Changing a small binder against a peptidylprolyl isomerase, one mutant at a time

The target is a peptidylprolyl isomerase from Bacteroidota; the sequence shown may be only one domain of it.

Target sequence: MKKYIVIILAAFALFACESSKNYSVQVANQKKKIKEYIAKHNLNILSSYPKDSVFKPADYLWENEDSIVFHLTQKGNGREVKVGDIVQVRWVQYTLDGKDSVSYWTTSDLSFPLEIMYNPNSAAERNNLNCIGWQSAIGKMKHSGAVADIIIPSPIGLLHAFNSVTAYRYKFTFLVLPK

Starting binder, 70 residues: RVMFLHVSKDGEQWIYEADPKTFEVLKKYKLPETAKGVEEYQLIAVDGKYYFIYYDANGKLQIVELKPVQ

Backbone model:
């Protein structure tokens, strides 16, 4: 194993450790990039969850600047997730400009099946396998098999996104595992 | 080992084989141009070989043997 090989997910964390940058400036730039994405794609920003859970193609929920930008692409056909359930997650992560992506959208046993506990009220453990933003998305998606398009600001993102002060967009789904 | 799809800013697509704990990239496999734009896929191992399985732009199922890049 060569110690010089840059881990794609963890490499973002190394660049985020450039301590000469003002953190508040980086957060402001990130918020600006999210707003630019919204304007570029002509998204219709909702302040509250639609009563019928129906999102028109451009409808995105953004409750406040510290929350995820959320669109329910597909309602799930499975049971509603409960606190304590183990869920299997699949995603594609994109930079906001859409030019770079990493996909774990597969059922292959050669791809590590990422299983996390649904527990949105616990103290946040920040790592590269789970984040507050994913927990928030699962709660808003409600049912096993739902699909969402989300933007996660870095303070509630995966560890590498937190360290790089970078918002990422996700195509995201989960399945509630049997007990 | 964990394997996943990476699409770079230049549009190059790779399957990365990485350490599941550190995510250090151990090997990479170049995908054909016909897989451009693919986000959903399957990976299988048969007789010591890896295959990348996807639906192309015409919705047809494609199976490609992964060949490592040194």
């Amino acid at each position: 194993m060569k110690k010089y090989i840059v881990i794609i997910l963890a490499a973002f964390a190394l660049f985020a450790c450039e301590s000469s940058k003002n953190y508040s400036v980086q957060v402001a730039n990130q918020k600006k990039k999210i707003k630019e994405y919204i304007a570029k794609h002509n998204l219709n920003i909702l302040s509250s969850y639609p009563k019928d859970s129906v999102f028109k193609p451009a409808d995105y929920l953004w409750e406040n600047e510290d929350s995820i930008v959320f669109h329910l692409t597909q309602k799930g056909n499975g049971r509603e997730v409960k606190v304590g359930d183990i869920v299997q997650v699949r995603w594609v992560q994109y930079t906001l400009d859409g030019k770079d992506s990493v996909s774990y959208w597969t059922t292959s046993d050669l791809s590590f099946p990422l299983e996390i506990m649904y527990n949105p009220n616990s103290a946040a453990e920040r790592n590269n396998l789970n984040c507050i933003g994913w927990q928030s998305a699962i709660g808003k998606m409600k049912h096993s098999g739902a699909v969402a398009d989300i933007i996660i600001p870095s303070p509630i993102g995966l560890l590498h996104a937190f360290n790089s002060v970078t918002a990422y967009r996700y195509k995201f789904t989960f399945l509630v595992l049997p007990k | 080992r964990v394997m996943f799809l990476h699409v770079s800013k230049d549009g190059e697509q790779w399957i990365y084989e990485a350490d599941p704990k550190t995510f250090e990239v151990l090997k990479k496999y170049k995908l054909p141009e016909t897989a451009k734009g693919v986000e959903e896929y399957q990976l299988i191992a048969v007789d010591g070989k890896y295959y990348f399985i996807y639906y192309d732009a015409n919705g047809k199922l494609q199976i490609v043997e992964l060949k490592p890049v040194q």

Every structure and every outcome below is a computer model's view of the interface, not a laboratory measurement.

Q: The parent sequence is, for now, the starting binder. Val2, in the loop at the binder's front end, rests against the target's Ser111 and Phe112. Met3, at the start of the first strand, pairs backbone to backbone with the target's Leu110, leans on that same residue, and makes a second backbone hydrogen bond to Ser111. Evaluate the effect of V2P + M3Q on the affinity of the binder for the target.

A: Predicted affinity increases, so both replacements are kept. Pro2 now only grazes Leu110. The side chain of Gln3 hydrogen-bonds to Tyr104 and to the backbone of Phe112, and it also lies against Tyr104. The whole pose shifts: the binder's Arg1 reaches Phe112, Phe4 moves from Val102 and Tyr104 to Leu110, and Leu5 gains Trp91 but loses its backbone pairing with Ser103. Gln3's new polar contacts may help, but the two replacements arrive together, so neither can be credited alone.

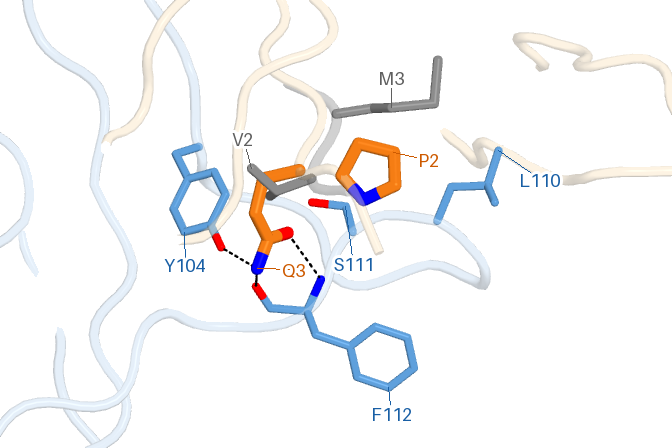
Close-up of V2P + M3Q, with the old side chains in gray, the new ones in orange and the target's Tyr104, Leu110, Ser111 and Phe112 in blue; the old binder is laid onto the new pose. Throughout, dashed lines are the polar contacts of just the one model drawn; some don't hold up in repeat predictions, and the text doesn't count them.

Q: Ser8 sits in the binder's first strand, where its backbone pairs with the backbone of the target's Ser101. Is this binder improved by S8T?

A: It appears so: the mutant is predicted to bind better, and Thr8 joins the parent sequence. The backbone pairing with Ser101 is unchanged, and no new contact appears. Threonine carries one more methyl group than serine, but the contacts do not show why that should matter here.

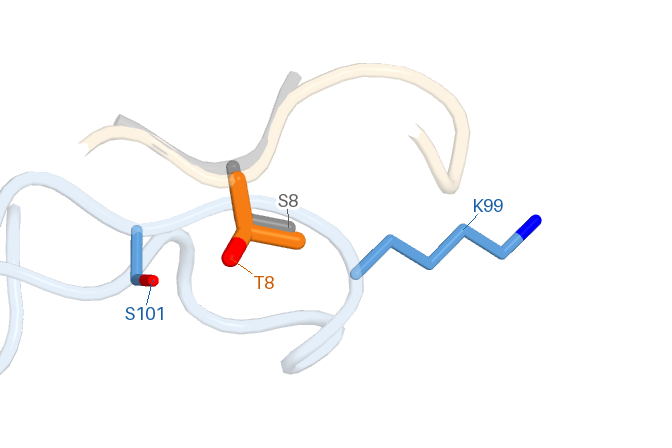
Close-up of S8T, with the target's Lys99 and Ser101.

Q: Pro2 only grazes the target's Leu110 and Phe112. Leu43, in the binder's fourth strand, pairs backbone to backbone with Leu110 and also rests its side chain there. Evaluate how P2M + L43N affects this binder compared with the parent sequence.

A: The mutant probably underperforms the parent sequence by a large margin, and neither replacement is kept. The model no longer places the binder with confidence, so the new contacts of Met2 and Asn43 can't be read. One likely factor is the swap of greasy Leu43 for polar asparagine beside an equally greasy leucine, but P2M is changed at the same time and its share is unknown.

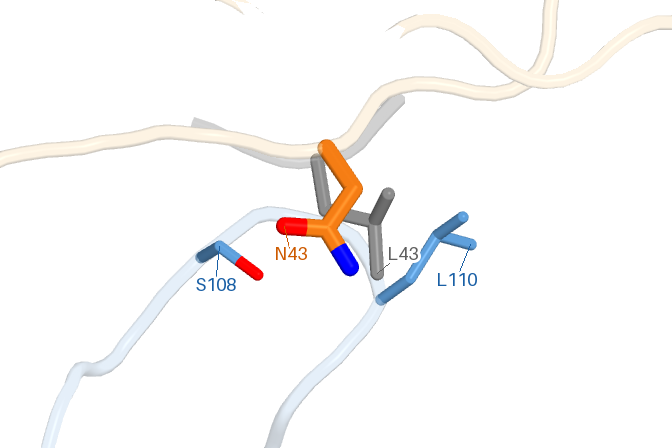
Close-up of L43N, laid onto the earlier design's pose, with the target's Ser108 and Leu110.

Q: Gln3 hydrogen-bonds through its side chain to the target's Tyr104 and to the backbone of Phe112, and touches both residues. Phe23, in a loop, lies against Trp91, Tyr104 and Leu129. Assume Q3R + F23G were introduced. Is binding to the target predicted to drop?

A: No, it is predicted to stay about level, and the parent sequence stands. Arg3 loses the hydrogen bonds but lies along Tyr104 and Leu114. Gly23, with no side chain to offer, has only slight contact with Asn128 and Leu129. The long arginine may make up for some of what is lost, though with two replacements at once a gain at one position could be hiding a loss at the other.

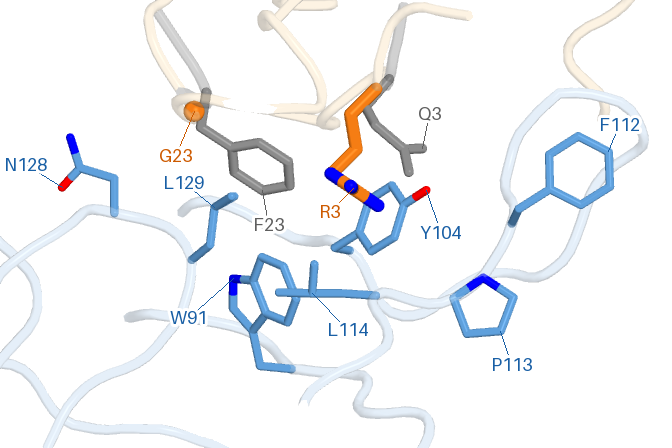
Close-up of Q3R + F23G, with the target's Trp91, Tyr104, Phe112, Pro113, Leu114, Asn128 and Leu129.

Q: His6, in the first strand, pairs backbone to backbone with the target's Ser103. Phe23 still lies against Trp91, Tyr104 and Leu129. If we introduced H6L + F23M, should we expect the binder to improve?

A: Yes, improvement is expected, and both replacements are carried forward. Leu6 keeps the backbone pairing with Ser103. Met23 gives up Trp91 and Tyr104, holds on to Leu129 and gains Asn128. Both new side chains are nonpolar and flexible, which may let them settle well, but the mutant can't show which one matters more.

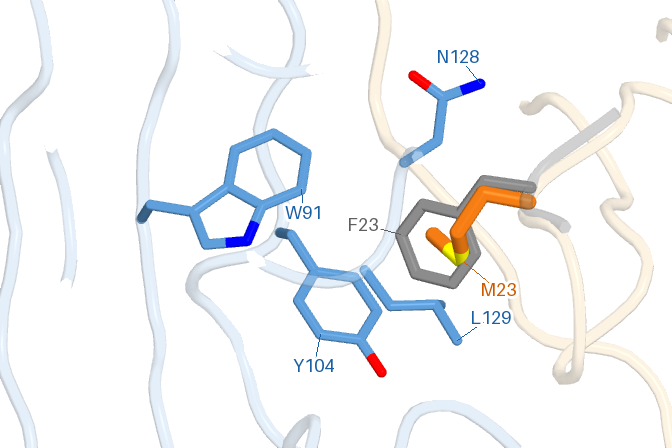
Close-up of F23M, with the target's Trp91, Tyr104, Asn128 and Leu129.

Q: Gln3 still makes its side-chain hydrogen bonds to the target's Tyr104 and to the backbone of Phe112, and touches both. Evaluate the effect of Q3V on the affinity of the binder for the target.

A: Predicted affinity increases, and Val3 enters the parent sequence. The hydrogen bonds disappear and only the contact with Tyr104 remains. Fewer contacts, yet a better prediction: a likely reason is that a small nonpolar side chain suits the tyrosine's ring without the cost of stripping water from a polar amide.

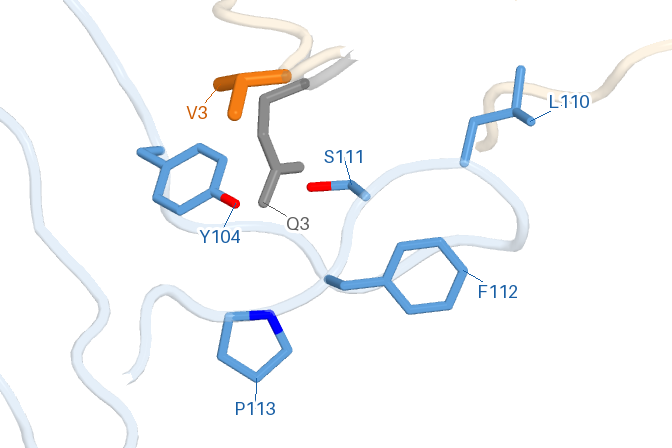
Close-up of Q3V, with the target's Tyr104, Leu110, Ser111, Phe112 and Pro113.

Q: Thr8 pairs backbone to backbone with the target's Ser101, and Met23 touches Asn128 and Leu129. Is this binder improved by T8S + M23N?

A: It appears not; predicted binding worsens greatly, and both replacements are dropped. Ser8 keeps the pairing with Ser101. Asn23 still touches Asn128 but loses Leu129. The lost greasy contact is a plausible cause, although this mutant alone can't separate the two replacements.

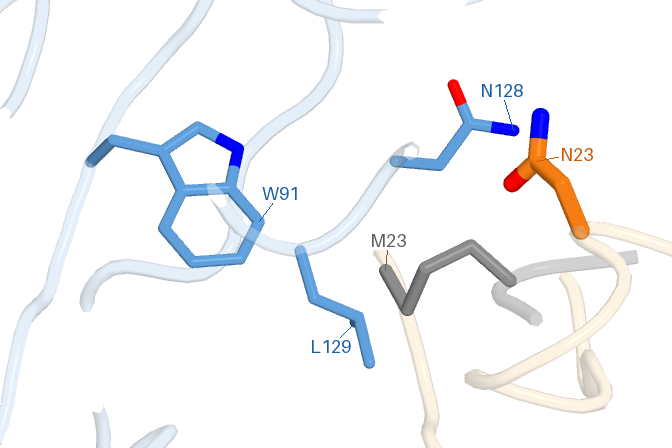
Close-up of M23N, with the target's Trp91, Asn128 and Leu129.

Q: Tyr41, in the loop ahead of the fourth strand, rests against the target's Thr106. Evaluate how Y41H affects this binder compared with the parent sequence.

A: The mutant probably matches the parent sequence, which stays as it was. His41 rests against Thr106 just as the tyrosine did. Both side chains are flat aromatic rings, so one can plausibly stand in for the other.

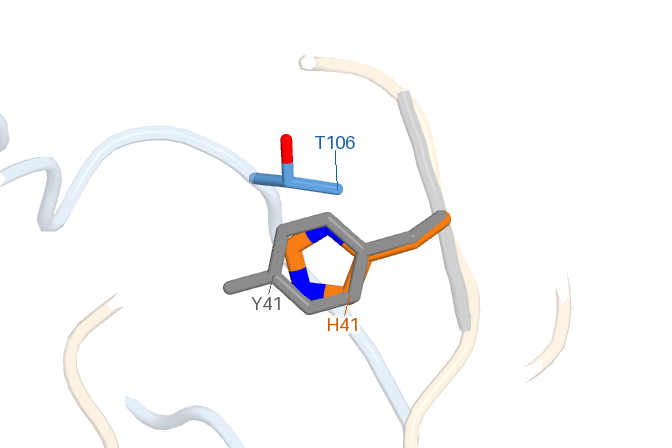
Close-up of Y41H, with the old binder laid onto the new pose and the target's Thr106 drawn.

Q: Arg1, at the very front of the binder, lies against the target's Phe112. Assume R1E were introduced. Is binding to the target predicted to drop?

A: Yes, it is predicted to drop, and Arg1 stays. Glu1 has no lasting contact with the target. The replacement is shorter and reverses the charge, and either change could explain the loss of Phe112.

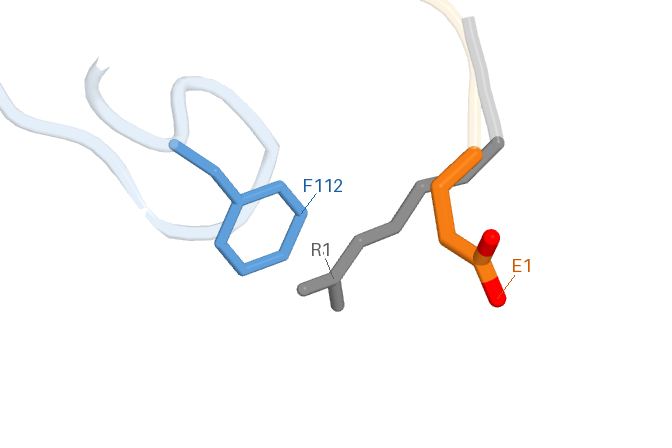
Close-up of R1E, with the target's Phe112.

Q: The same Arg1 lies against the target's Phe112, and this time the charge is preserved. If we introduced R1K, should we expect the binder to improve?

A: No, expect no meaningful change in predicted binding; the parent sequence keeps its arginine. Lys1 also lies against Phe112. Lysine is likewise long and positive, which probably explains why it serves equally well.

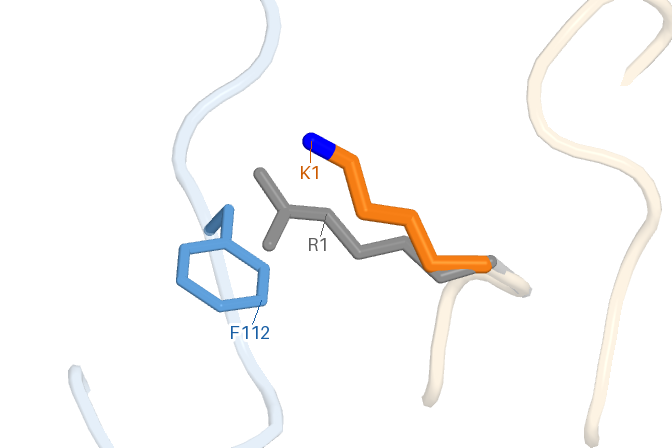
Close-up of R1K, with the target's Phe112.

Q: Glu40, in the loop beside Tyr41, makes only slight contact with the target's Thr106. Evaluate the effect of E40R on the affinity of the binder for the target.

A: Predicted affinity decreases, and Glu40 stays. Arg40 makes no lasting contact with the target. So slight a contact hardly accounts for the loss; the reversed charge may play a part, but the contacts do not settle it.

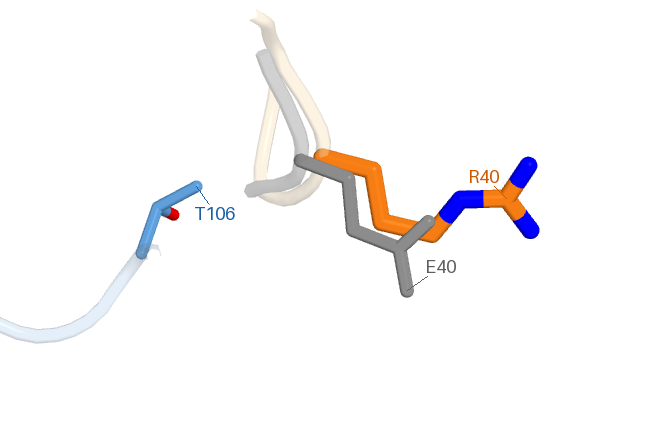
Close-up of E40R, with the target's Thr106.

Q: Val3 rests against the target's Tyr104. Ile15, in the binder's second strand, has no lasting contact with the target. Is this binder improved by V3Q + I15L?

A: It appears not; predicted binding worsens greatly, and neither replacement is kept. Gln3 regains its hydrogen bonds to Tyr104 and to the backbone of Phe112, Leu15 still touches nothing on the target, and the binder's Ile44 loses its contact with Asp109. V3Q undoes a replacement that was favored on its own, so it probably carries some of the loss. How much I15L adds is unknown.

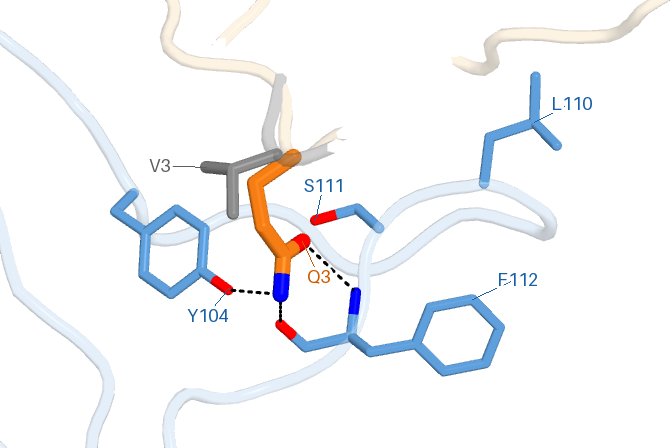
Close-up of V3Q, with the target's Tyr104, Leu110, Ser111 and Phe112.

Q: Leu6 pairs backbone to backbone with the target's Ser103, and Ile44, in the fourth strand, rests against Asp109. Evaluate how L6T + I44E affects this binder compared with the parent sequence.

A: The mutant probably underperforms the parent sequence, again by a wide margin, and both replacements are dropped. The model finds no placement it trusts, so new contacts can't be described. Putting a negative glutamate near the negative Asp109 is a likely source of trouble, but L6T may contribute too.

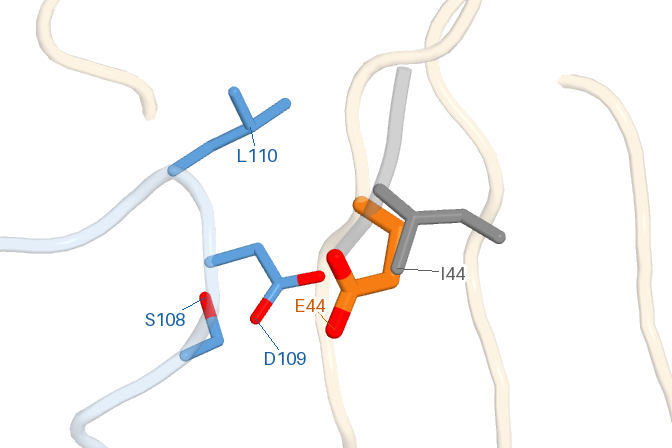
Close-up of I44E, laid onto the earlier design's pose, with the target's Ser108, Asp109 and Leu110.

Q: Leu6 again pairs backbone to backbone with the target's Ser103. Assume L6F were introduced. Is binding to the target predicted to drop?

A: Yes, it is predicted to drop, and Leu6 stays. Phe6 keeps the backbone pairing, so the contacts don't explain the loss. Phenylalanine's greater bulk may simply fit less well here.

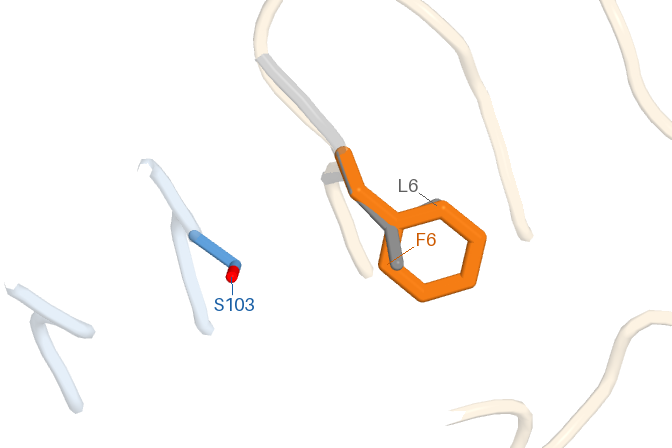
Close-up of L6F, with the old binder laid onto the new pose and the target's Ser103 drawn.

Q: Thr8 pairs backbone to backbone with the target's Ser101. If we introduced T8S alone, should we expect the binder to improve?

A: No, expect no meaningful change in predicted binding, and Thr8 stays. Ser8 keeps the pairing, while the neighboring Lys9 of the binder gains contact with the target's Asp100. Since this replacement is nearly neutral alone, the large loss seen for T8S + M23N points mainly to M23N, or to the two acting together.

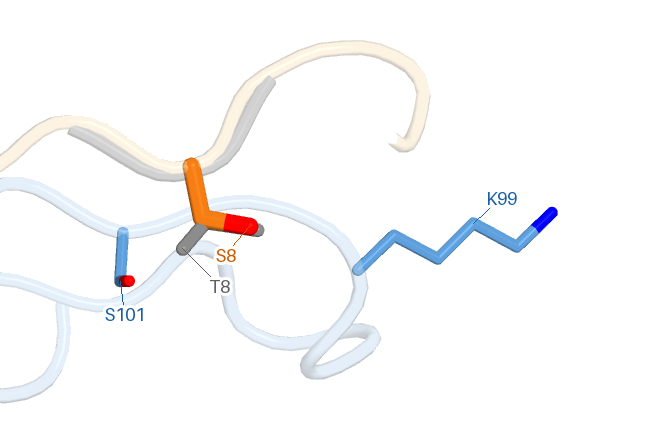
Close-up of T8S, with the target's Lys99 and Ser101.

The best sequence overall is the parent as it stands after Q3V. It differs from the starting binder by V2P + M3V + H6L + S8T + F23M and is predicted to bind far better.

Final binder: RPVFLLVTKDGEQWIYEADPKTMEVLKKYKLPETAKGVEEYQLIAVDGKYYFIYYDANGKLQIVELKPVQ

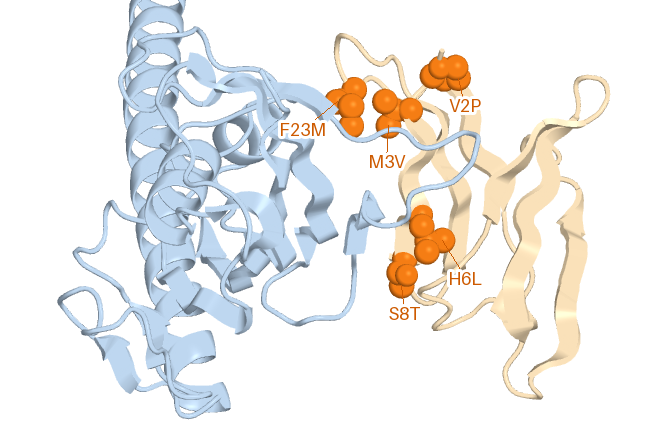
The whole final complex, with the target in pale blue, the binder in pale orange and the side chains that differ from the start shown as orange spheres.

What does this target want from a binder? The predictions favor a first strand that pairs with the target's edge at Ser101 and Ser103, with mostly nonpolar side chains along it. At position 3, valine against Tyr104 is favored over glutamine, even though glutamine makes more hydrogen bonds. At position 6, leucine is favored over phenylalanine. Position 8 tolerates serine or threonine, since the backbone does the work there. Position 1 wants a long, positive side chain against Phe112: arginine and lysine serve alike, glutamate does not.

Position 23 appears to want a flexible, greasy side chain near Leu129, and asparagine looks costly. In the fourth strand, Leu43 against Leu110 and Ile44 beside Asp109 are best left nonpolar, though the evidence comes from mutants with a second replacement. Position 41 accepts either tyrosine or histidine against Thr106, and Glu40 is better left alone, for reasons the contacts do not make clear.

Avoid polar side chains in the greasy patches and added negative charge near Asp109. The binder's own Asp10 already sits close to the target's Asp100, a like-charge pairing that remains untested. Above all, don't simply count contacts: the predictions sometimes favor the mutant that makes fewer.